Antibody variants against Helicobacter pylori RelE

The target is the addiction module toxin RelE from Helicobacter pylori: MLMIETSKKFDKDLKILVKNGFDLKLLYKVVENLAKEQPLAPKYKDHPLKGALKDFRECHLKPDLLLVYQIKKQENTLFLVRLGSHSELF

The starting antibody Fv, numbered sequentially along each chain, is: VH: QVQLVQSGAEVKKPGASVKVSCKASGYSFAFFYMHWVRQAPGQGLEWMGWILAVNGETNYAQKVQGRVTMTADTSTSTAYMDLRSLRSDDTAVYYCARGFYILGLDVWGQGTTVTVSS VL: DIVMTQTPLSLSVTPGQPASISCKSSQSLLNSDGKNLHYWYLQKPGQPPQLLIYEASNRFSGVPDRFSGSGSGTDFTLKISRVEAEDVGIYYCMQLIQGPPTFGQGTKVEIK

Here is the predicted structure of the unmutated complex.
């Protein structure tokens, strides 16, 4: 199971969402699957990002709620980078 | 490596208060729950409550409701448990433990002995 | 509150022999996703508890494969296939299906 780390921006993203009533169980379930390196269900639309972000992946917790993450295999780490809507992140 | 390092042993009189600290390192403090669990001498484990550091939300065991305050300082990655109106049956080792959804309490502090005697 | 009952409360084992600990909950620990929110901990002498088994049957990272968990609903078992000196301590089961989280009374395992 990968170690879980978060960026400072992710922590701020999460704080805002939790204040607005976001259900942490949704995030934790997806993060558990990612940390166990298990495939996500198709509804999460998990895919690599392109261009400058090619080392990162994103998945959809909800239609407009994106988790941006990176798997650092040599460090045995799942790194959570951002959490928010497409317009907030891009 | 993930570590939880707690403050040192305390000796208190009945009616006093104690504040135990738990400094976290090696992981994202804000993302995880911090639980507090105590163990009286020769006894089992008793859950006291949790705090979620990202927003300060807390949940306390009914037995200590009204006497306990749990706080977290994300700038120092430190959780605190303040227990007031101490009684002799509060004598215990107090542990902090990191909580993650479904994994339970996966990392524990070394424990802080609190002795309440007259 | 969910009551967690462990048996036996004390166990003396010859080195290299198996050990088995039972945990029974007063209510089902099975959640709507079909997962048992049941956990096993070992508290070695002078140390804090450490996680051995999560979700009834999954070994936590770094836990030797001589430890195995089984069971579902209300009946759970921890097995140690060959007890070693480092396995001495008190074993606790715990549930997270319903607040508050609750622990069993503990099972003390000793080497004879």
């Amino acid at each position: 199971m990968l170690m879980i780390e978060t960026s400072k921006k992710f922590d701020k993203d999460l704080k805002i969402l939790v204040k607005n009533g976001f259900d942490l169980k949704l995030l934790y379930k997806v993060v558990e699957n990612l940390a166990k390196e298990q495939p996500l269900a198709p509804k999460y639309k998990d895919h690599p990002l392109k261009g400058a972000l090619k080392d990162f992946r994103e998945c959809h917790l909800k239609p407009d709620l994106l988790l941006v993450y990176q798997i650092k295999k040599q460090e045995n780490t799942l790194f959570l980078v951002r959490l928010g809507s497409h317009s907030e992140l891009f | 490596q993930v570590q939880l390092v707690q403050s040192g042993a305390e000796v208190k009189k009945p009616g006093a208060s104690v504040k135990v600290s738990c400094k976290a390192s090696g992981y994202s403090f804000a993302f995880f729950y911090m639980h507090w669990v105590r163990q009286a001498p020769g006894q089992g484990l008793e859950w006291m409550g949790w705090i979620l550091a990202v927003n300060g939300e807390t949940n306390y065991a009914q037995k200590v409701q009204g006497r306990v305050t749990m706080t977290a300082d994300t700038s120092t990655s430190t959780a605190y448990m303040d227990l007031r109106s101490l009684r002799s049956d509060d004598t215990a080792v107090y542990y902090c433990a990191r909580g993650f959804y479904i994994l339970g309490l996966d990392v524990w502090g070394q424990g802080t002995t609190v002795t309440v005697s007259s | 509150d969910i009551v967690m009952t462990q048996t036996p409360l004390s166990l003396s084992v010859t080195p290299g022999q198996p050990a088995s600990i039972s945990c029974k909950s007063s209510q089902s620990l099975l959640n709507s996703d079909g997962k048992n929110l049941h956990y096993w901990y070992l508290q070695k002498p002078g140390q804090p508890p450490q996680l051995l088994i999560y979700e009834a049957s999954n070994r936590f990272s770094g836990v030797p494969d001589r430890f195995s968990g089984s069971g579902s609903g209300t009946d759970f078992t921890l097995k140690i296939s060959r007890v070693e000196a480092e396995d001495v301590g008190i074993y606790y089961c715990m549930q997270l299906i319903q607040g508050p989280p609750t622990f069993g009374q503990g099972t003390k395992v000793e080497i004879k």

All structures and binding outcomes here are computed predictions, and none has been measured.

1. What does heavy A30V do in CDR-H1? The edit is computed to be favorable. Alanine only grazes target D11, whereas valine rests against both D11 and K15. Its extra methyl groups probably reach the carbon-rich stems of these charged side chains. This variant becomes the working design, the base for further edits.

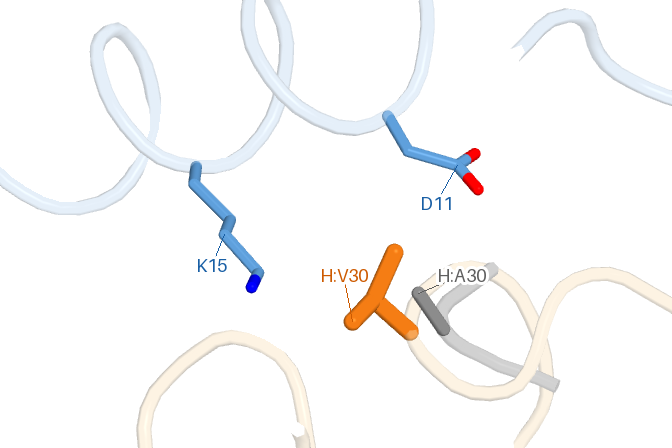
Heavy A30V beside target D11 and K15, with the old side chain in gray, the new one in orange and target residues in blue. These views use one predicted model apiece and draw its polar contacts as dashes; the text counts only contacts that most of the models share.

2. How does heavy I102T fare in CDR-H3? Predicted binding is stronger, and the edit is kept. Isoleucine simply lies against target E32, while threonine hydrogen-bonds to it through both side chain and backbone. A hydroxyl plausibly suits this carboxylate better than a hydrocarbon does. Next door, heavy Y101 also gains contact with target K29 and E32.

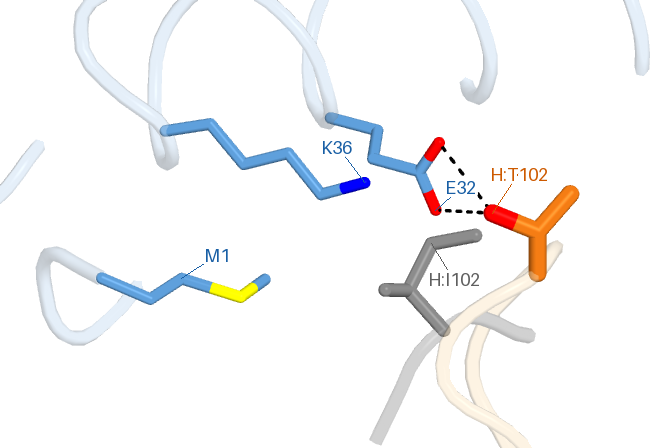
Heavy I102T with target M1, E32 and K36.

3. Does light N36Q in CDR-L1 make a difference? Predicted binding is about the same. Neither amide side chain holds a steady contact with the target, so the added length seems to have nothing to act on. The working design keeps asparagine.

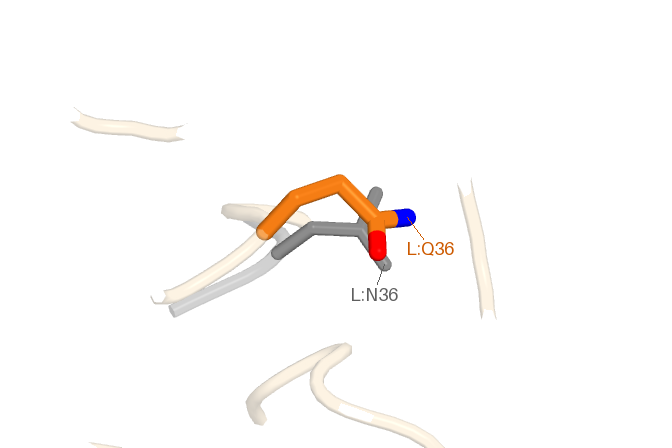
Light N36Q, with no target residue near enough to be drawn.

4. What comes of heavy Y101I in CDR-H3? The calculation shows no real preference, and tyrosine stays. Its ring lies along target K25, Y28, K29 and E32, while isoleucine only brushes E32. New packing by heavy T102 on target M1 and E32 may compensate, or the ring may contribute less than its contacts suggest.

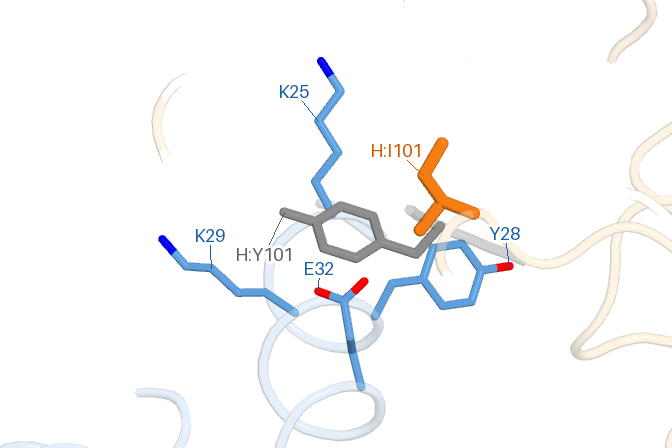
Heavy Y101I with target K25, Y28, K29 and E32.

5. What happens when heavy F31P in CDR-H1 is paired with light P101Y in CDR-L3? The variant is predicted to bind more tightly, and both edits carry forward. Phenylalanine covers a largely hydrophobic target patch that includes I4, F10, L27, Y28, V31 and L80. Proline gives up that patch and sits against target T6 and L14, keeping the backbone hydrogen bond to target Y28. Nearby, heavy Y27 now meets target K8, and the backbone of heavy S28 bonds to target T6. Light position 101 has no stable target contact before or after. Proline may hold the loop in a useful shape, but the pair does not show which edit is responsible.

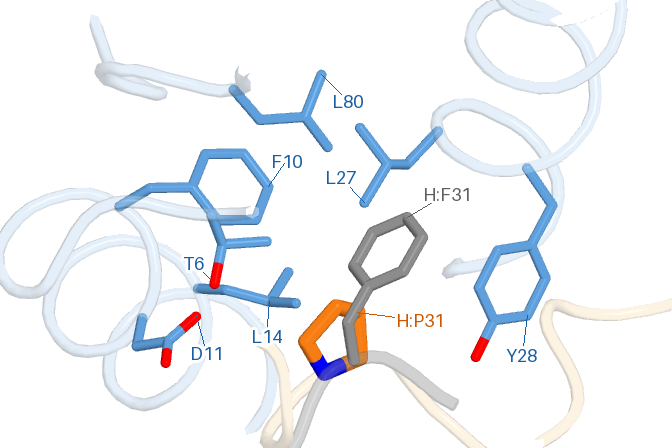
Heavy F31P with target T6, F10, L14, L27, Y28 and L80.

6. How does the design respond to heavy F100E in CDR-H3? Predicted binding is much weaker, so the edit is dropped. Phenylalanine contacts target I4, Y28, V31 and E32, and glutamate retains only I4. Heavy S28 also loses its hydrogen bonds to target T6. A negative charge is probably costly on this nonpolar surface, especially near target E32.

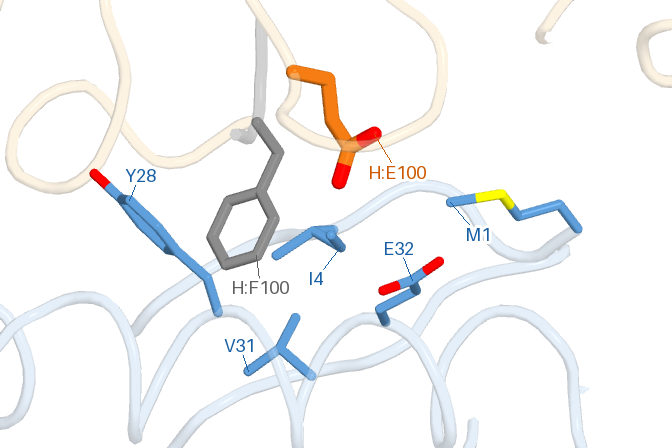
Heavy F100E with target M1, I4, Y28, V31 and E32.

7. What is the effect of heavy S28L in CDR-H1? It is expected to reduce affinity. Serine hydrogen-bonds to target T6 through its backbone and its hydroxyl, while leucine makes only glancing contact there. The likely cost is losing those bonds with nothing in return, and serine stays.

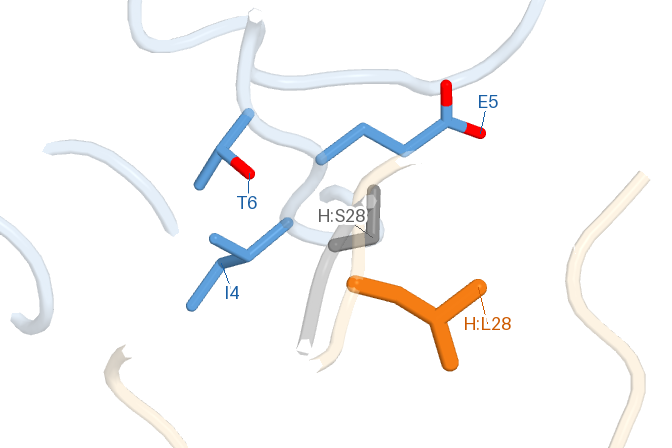
Heavy S28L with target I4, E5 and T6.

8. What about heavy Y27H in CDR-H1, heavy F100W in CDR-H3 and light F60I in CDR-L2 together? The combination is favored by the calculation and becomes the working design. Tryptophan keeps contact with target I4, Y28 and V31, extends to L27 and L80, and donates a hydrogen bond to the backbone of target Y28. It thus fills much of the patch that heavy F31 once covered. Histidine skims target E5 through K8 and D11, and isoleucine gives up most of light F60's contact with target M1 and M3. Heavy T102 also loses its bonds to target E32. Tryptophan is a plausible source of the gain, though it is not tested alone.

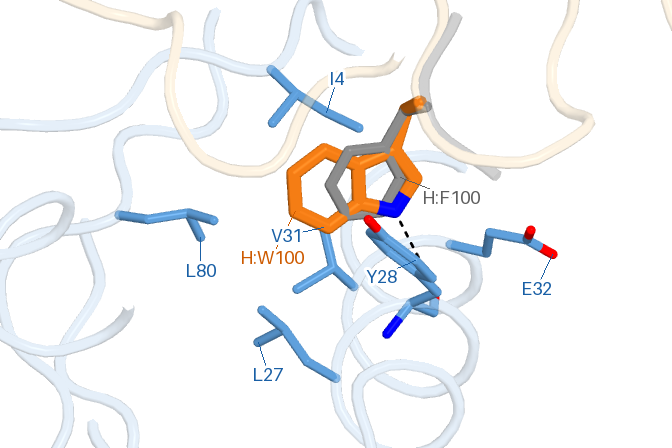
Heavy F100W with target I4, L27, Y28, V31, E32 and L80.

9. Does heavy Y101V in CDR-H3 change anything? Expected affinity is essentially level, and the edit is not adopted. Valine still touches target Y28 but no longer reaches K25. As with isoleucine in variant 4, a smaller nonpolar side chain serves about as well, suggesting that the ring is dispensable.

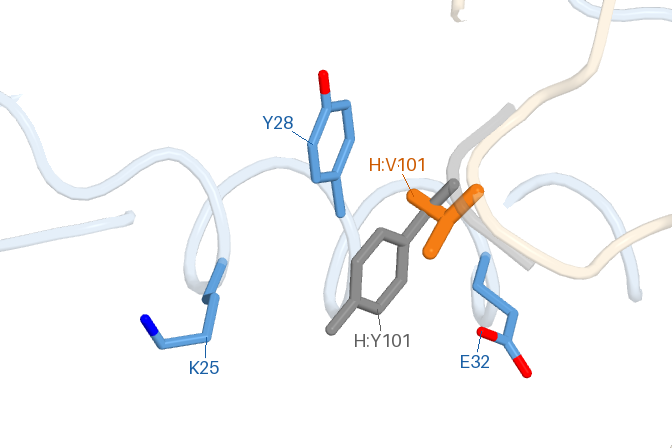
Heavy Y101V with target K25, Y28 and E32.

10. What follows from heavy H27Y and heavy W100F, which restore the earlier residues? The pair is computed to be strongly unfavorable and is set aside. Phenylalanine loses target L27, L80 and the bond to the Y28 backbone, while tyrosine finds no steady partner. Heavy R98 also loses its bond to the backbone of target I4. Since light I60 is still present, the gain in variant 8 appears to depend on one or both heavy edits.

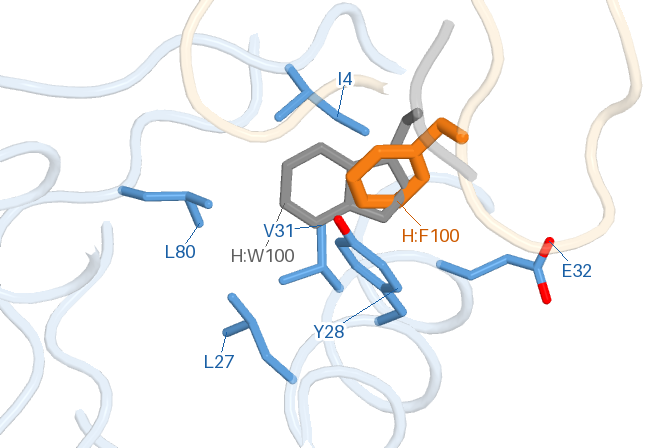
Heavy W100F with target I4, L27, Y28, V31, E32 and L80.

11. How does heavy S28R compare in CDR-H1? Predicted binding hardly moves, so serine remains. Arginine gives up the hydrogen bonds to target T6, but it lies along target S7 and K8 and forms a salt bridge with D11. Unlike leucine, it seems to repay what it removes.

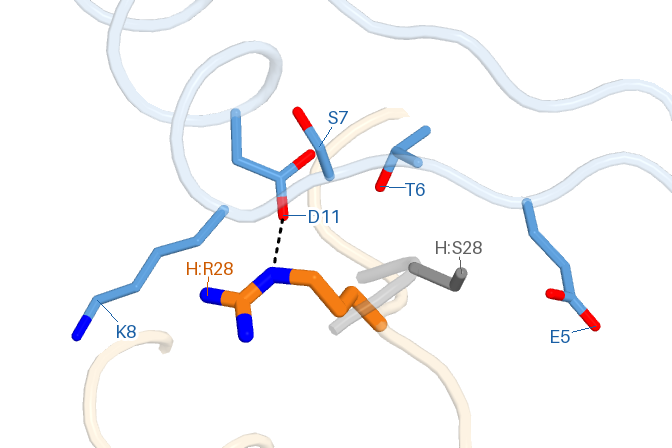
Heavy S28R with target E5, T6, S7, K8 and D11.

12. What do heavy V54K in CDR-H2 and light I60T in CDR-L2 do together? The variant is predicted to bind far more weakly, and neither edit is kept. Valine nestles against target L14, K15 and V18, whereas lysine shifts to V18 and L24. Threonine loses isoleucine's faint contact with target M1. A positive charge on a hydrophobic helix face beside target K15 is the likelier problem, although the edits are not separated.

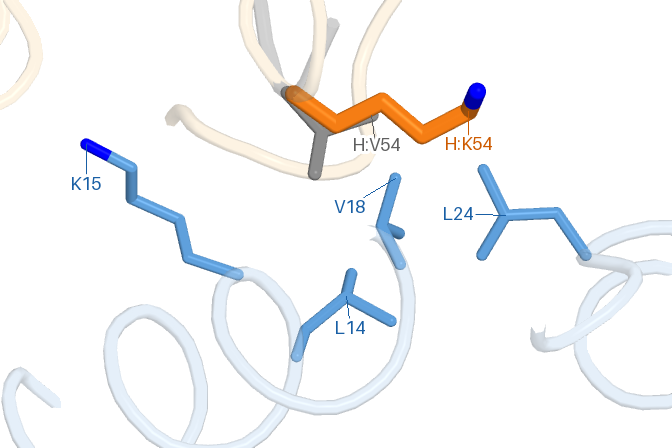
Heavy V54K with target L14, K15, V18 and L24.

13. Where do heavy V107K in CDR-H3, light K35D in CDR-L1 and light S61Q in CDR-L2 lead? Computed affinity is about unchanged, and the working design stays as it is. Aspartate replaces a salt bridge to target E32 with a like-charge approach. Glutamine touches target N76 but loses serine's hydrogen bonds to it and to the M1 backbone. In exchange, heavy K107 settles against target M3, and heavy R98 gains a salt bridge with target E5. These gains and losses may cancel.

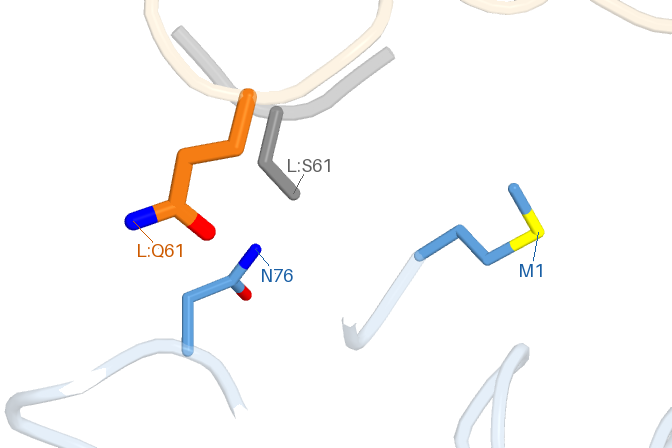
Light S61Q with target M1 and N76.

14. How do heavy S28Y in CDR-H1 and heavy R98W in CDR-H3 fare as a pair? They are expected to reduce affinity sharply and are not carried forward. The new tyrosine lies against target E5 and T6 and bonds to E5, but serine's bonds to T6 are gone. Tryptophan loses arginine's bond to the backbone of target I4 and makes no lasting contact. Releasing the backbone of this target strand may explain the drop, with each edit's share unknown.

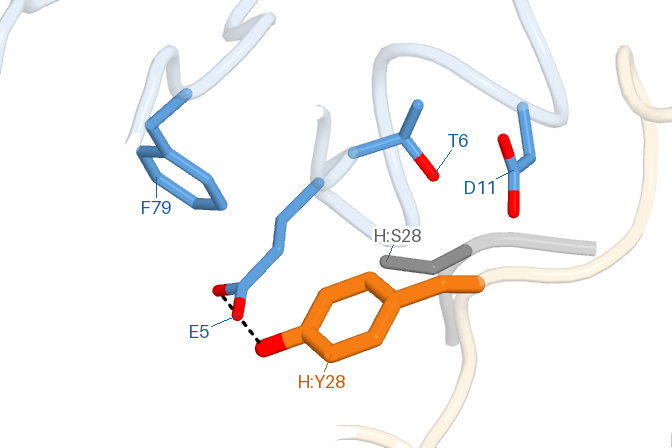
Heavy S28Y with target E5, T6, D11 and F79.

15. What results from heavy F32I in CDR-H1 with light S61L in CDR-L2? The calculation strongly disfavors the pair, so both are left out. Isoleucine loses the ring's contact with target I4. Leucine touches target N76 but cannot make serine's side-chain bonds to N76 and M1. Heavy P31 also comes away from target L14, and heavy W100 from target L27. Either edit could account for the result.

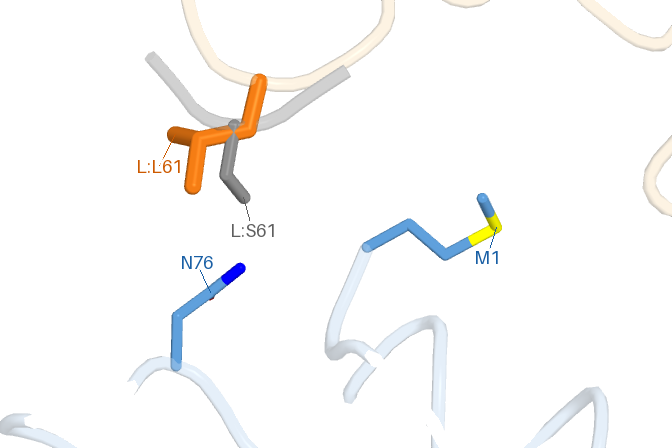
Light S61L with target M1 and N76.

16. And what does heavy F32I do alone? Predicted binding is again much weaker, and phenylalanine stays. Contact with target I4 disappears, heavy S28 and P31 loosen their hold on target T6, and heavy W100 loses target L27. The ring probably both covers I4 and positions its neighbors. This edit suffices for a large loss, which leaves the effect of light S61L unresolved.

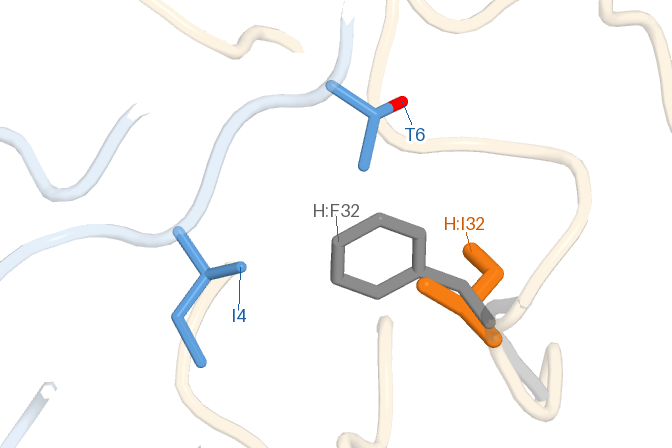
Heavy F32I with target I4 and T6.

17. How does heavy L52F play out in CDR-H2? It is computed to be unfavorable and is not retained. Leucine only skims target L24 and Y28, and phenylalanine makes fuller contact with L24. However, heavy W100 loses its hydrogen bond to the backbone of target Y28, so the added bulk may disturb a more valuable interaction.

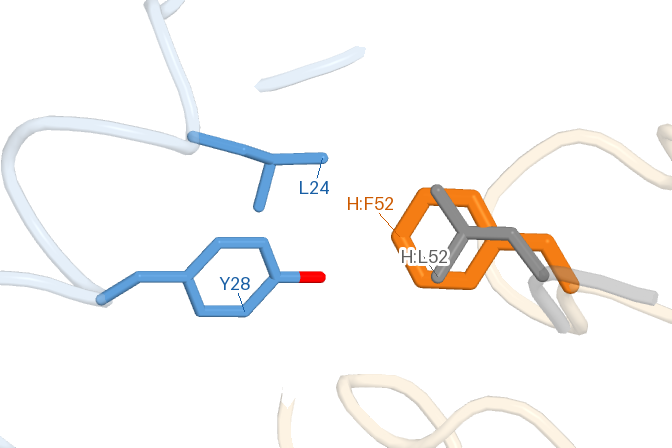
Heavy L52F with target L24 and Y28.

18. What is the outcome of heavy Y33F in CDR-H1? The variant is predicted to bind about as tightly as the working design, which keeps tyrosine. Both rings rest on target Y28, suggesting that the hydroxyl adds little.

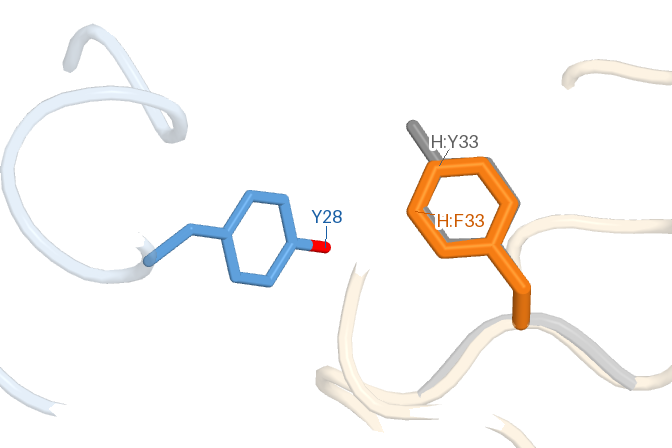
Heavy Y33F with target Y28.

The best design overall is variant 8, which has a confidently modelled interface and far stronger predicted binding than the start. It carries heavy Y27H, A30V, F31P, F100W and I102T, along with light F60I and P101Y.

Its sequence is: VH: QVQLVQSGAEVKKPGASVKVSCKASGHSFVPFYMHWVRQAPGQGLEWMGWILAVNGETNYAQKVQGRVTMTADTSTSTAYMDLRSLRSDDTAVYYCARGWYTLGLDVWGQGTTVTVSS VL: DIVMTQTPLSLSVTPGQPASISCKSSQSLLNSDGKNLHYWYLQKPGQPPQLLIYEASNRISGVPDRFSGSGSGTDFTLKISRVEAEDVGIYYCMQLIQGPYTFGQGTKVEIK

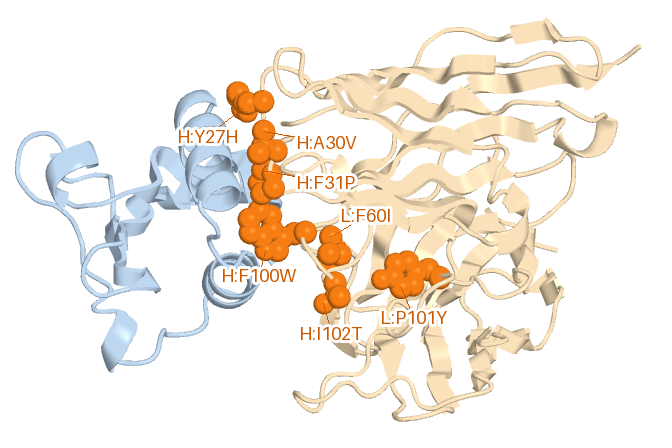
The whole final complex, with the target in pale blue, the binder in pale orange and side chains that differ from the start as orange spheres.

Against RelE, the predictions favor an interface carried mainly by the heavy chain. At its center is a large aromatic at heavy 100, tryptophan in the best design, covering target I4, L27, Y28, V31 and L80. Beside it, they favor a phenylalanine ring at heavy 32 over target I4. Compact nonpolar residues at heavy 30, 31 and 54 fit the target helix bearing D11, L14, K15 and V18, although only the valine at 30 is tested in isolation.

Around this core, the favored design makes hydrogen bonds to the target's strand backbone, from heavy S28 to T6 and from heavy R98 to I4. Arginine is a comparable option at heavy 28, where it reaches target D11. Threonine is preferred to isoleucine at heavy 102, though its bonds to target E32 do not persist in the best design. Heavy 101 tolerates smaller nonpolar residues, and heavy 33 can do without its hydroxyl. Light D33, K35 and E55 form salt bridges with target K29, E32 and K36, respectively, but their individual value is untested.

The predictions argue against glutamate at heavy 100, isoleucine at heavy 32, a bulky ring at heavy 52, and giving up the bonds of heavy S28 without a replacement. Less directly, paired edits caution against lysine at heavy 54 and tryptophan at heavy 98.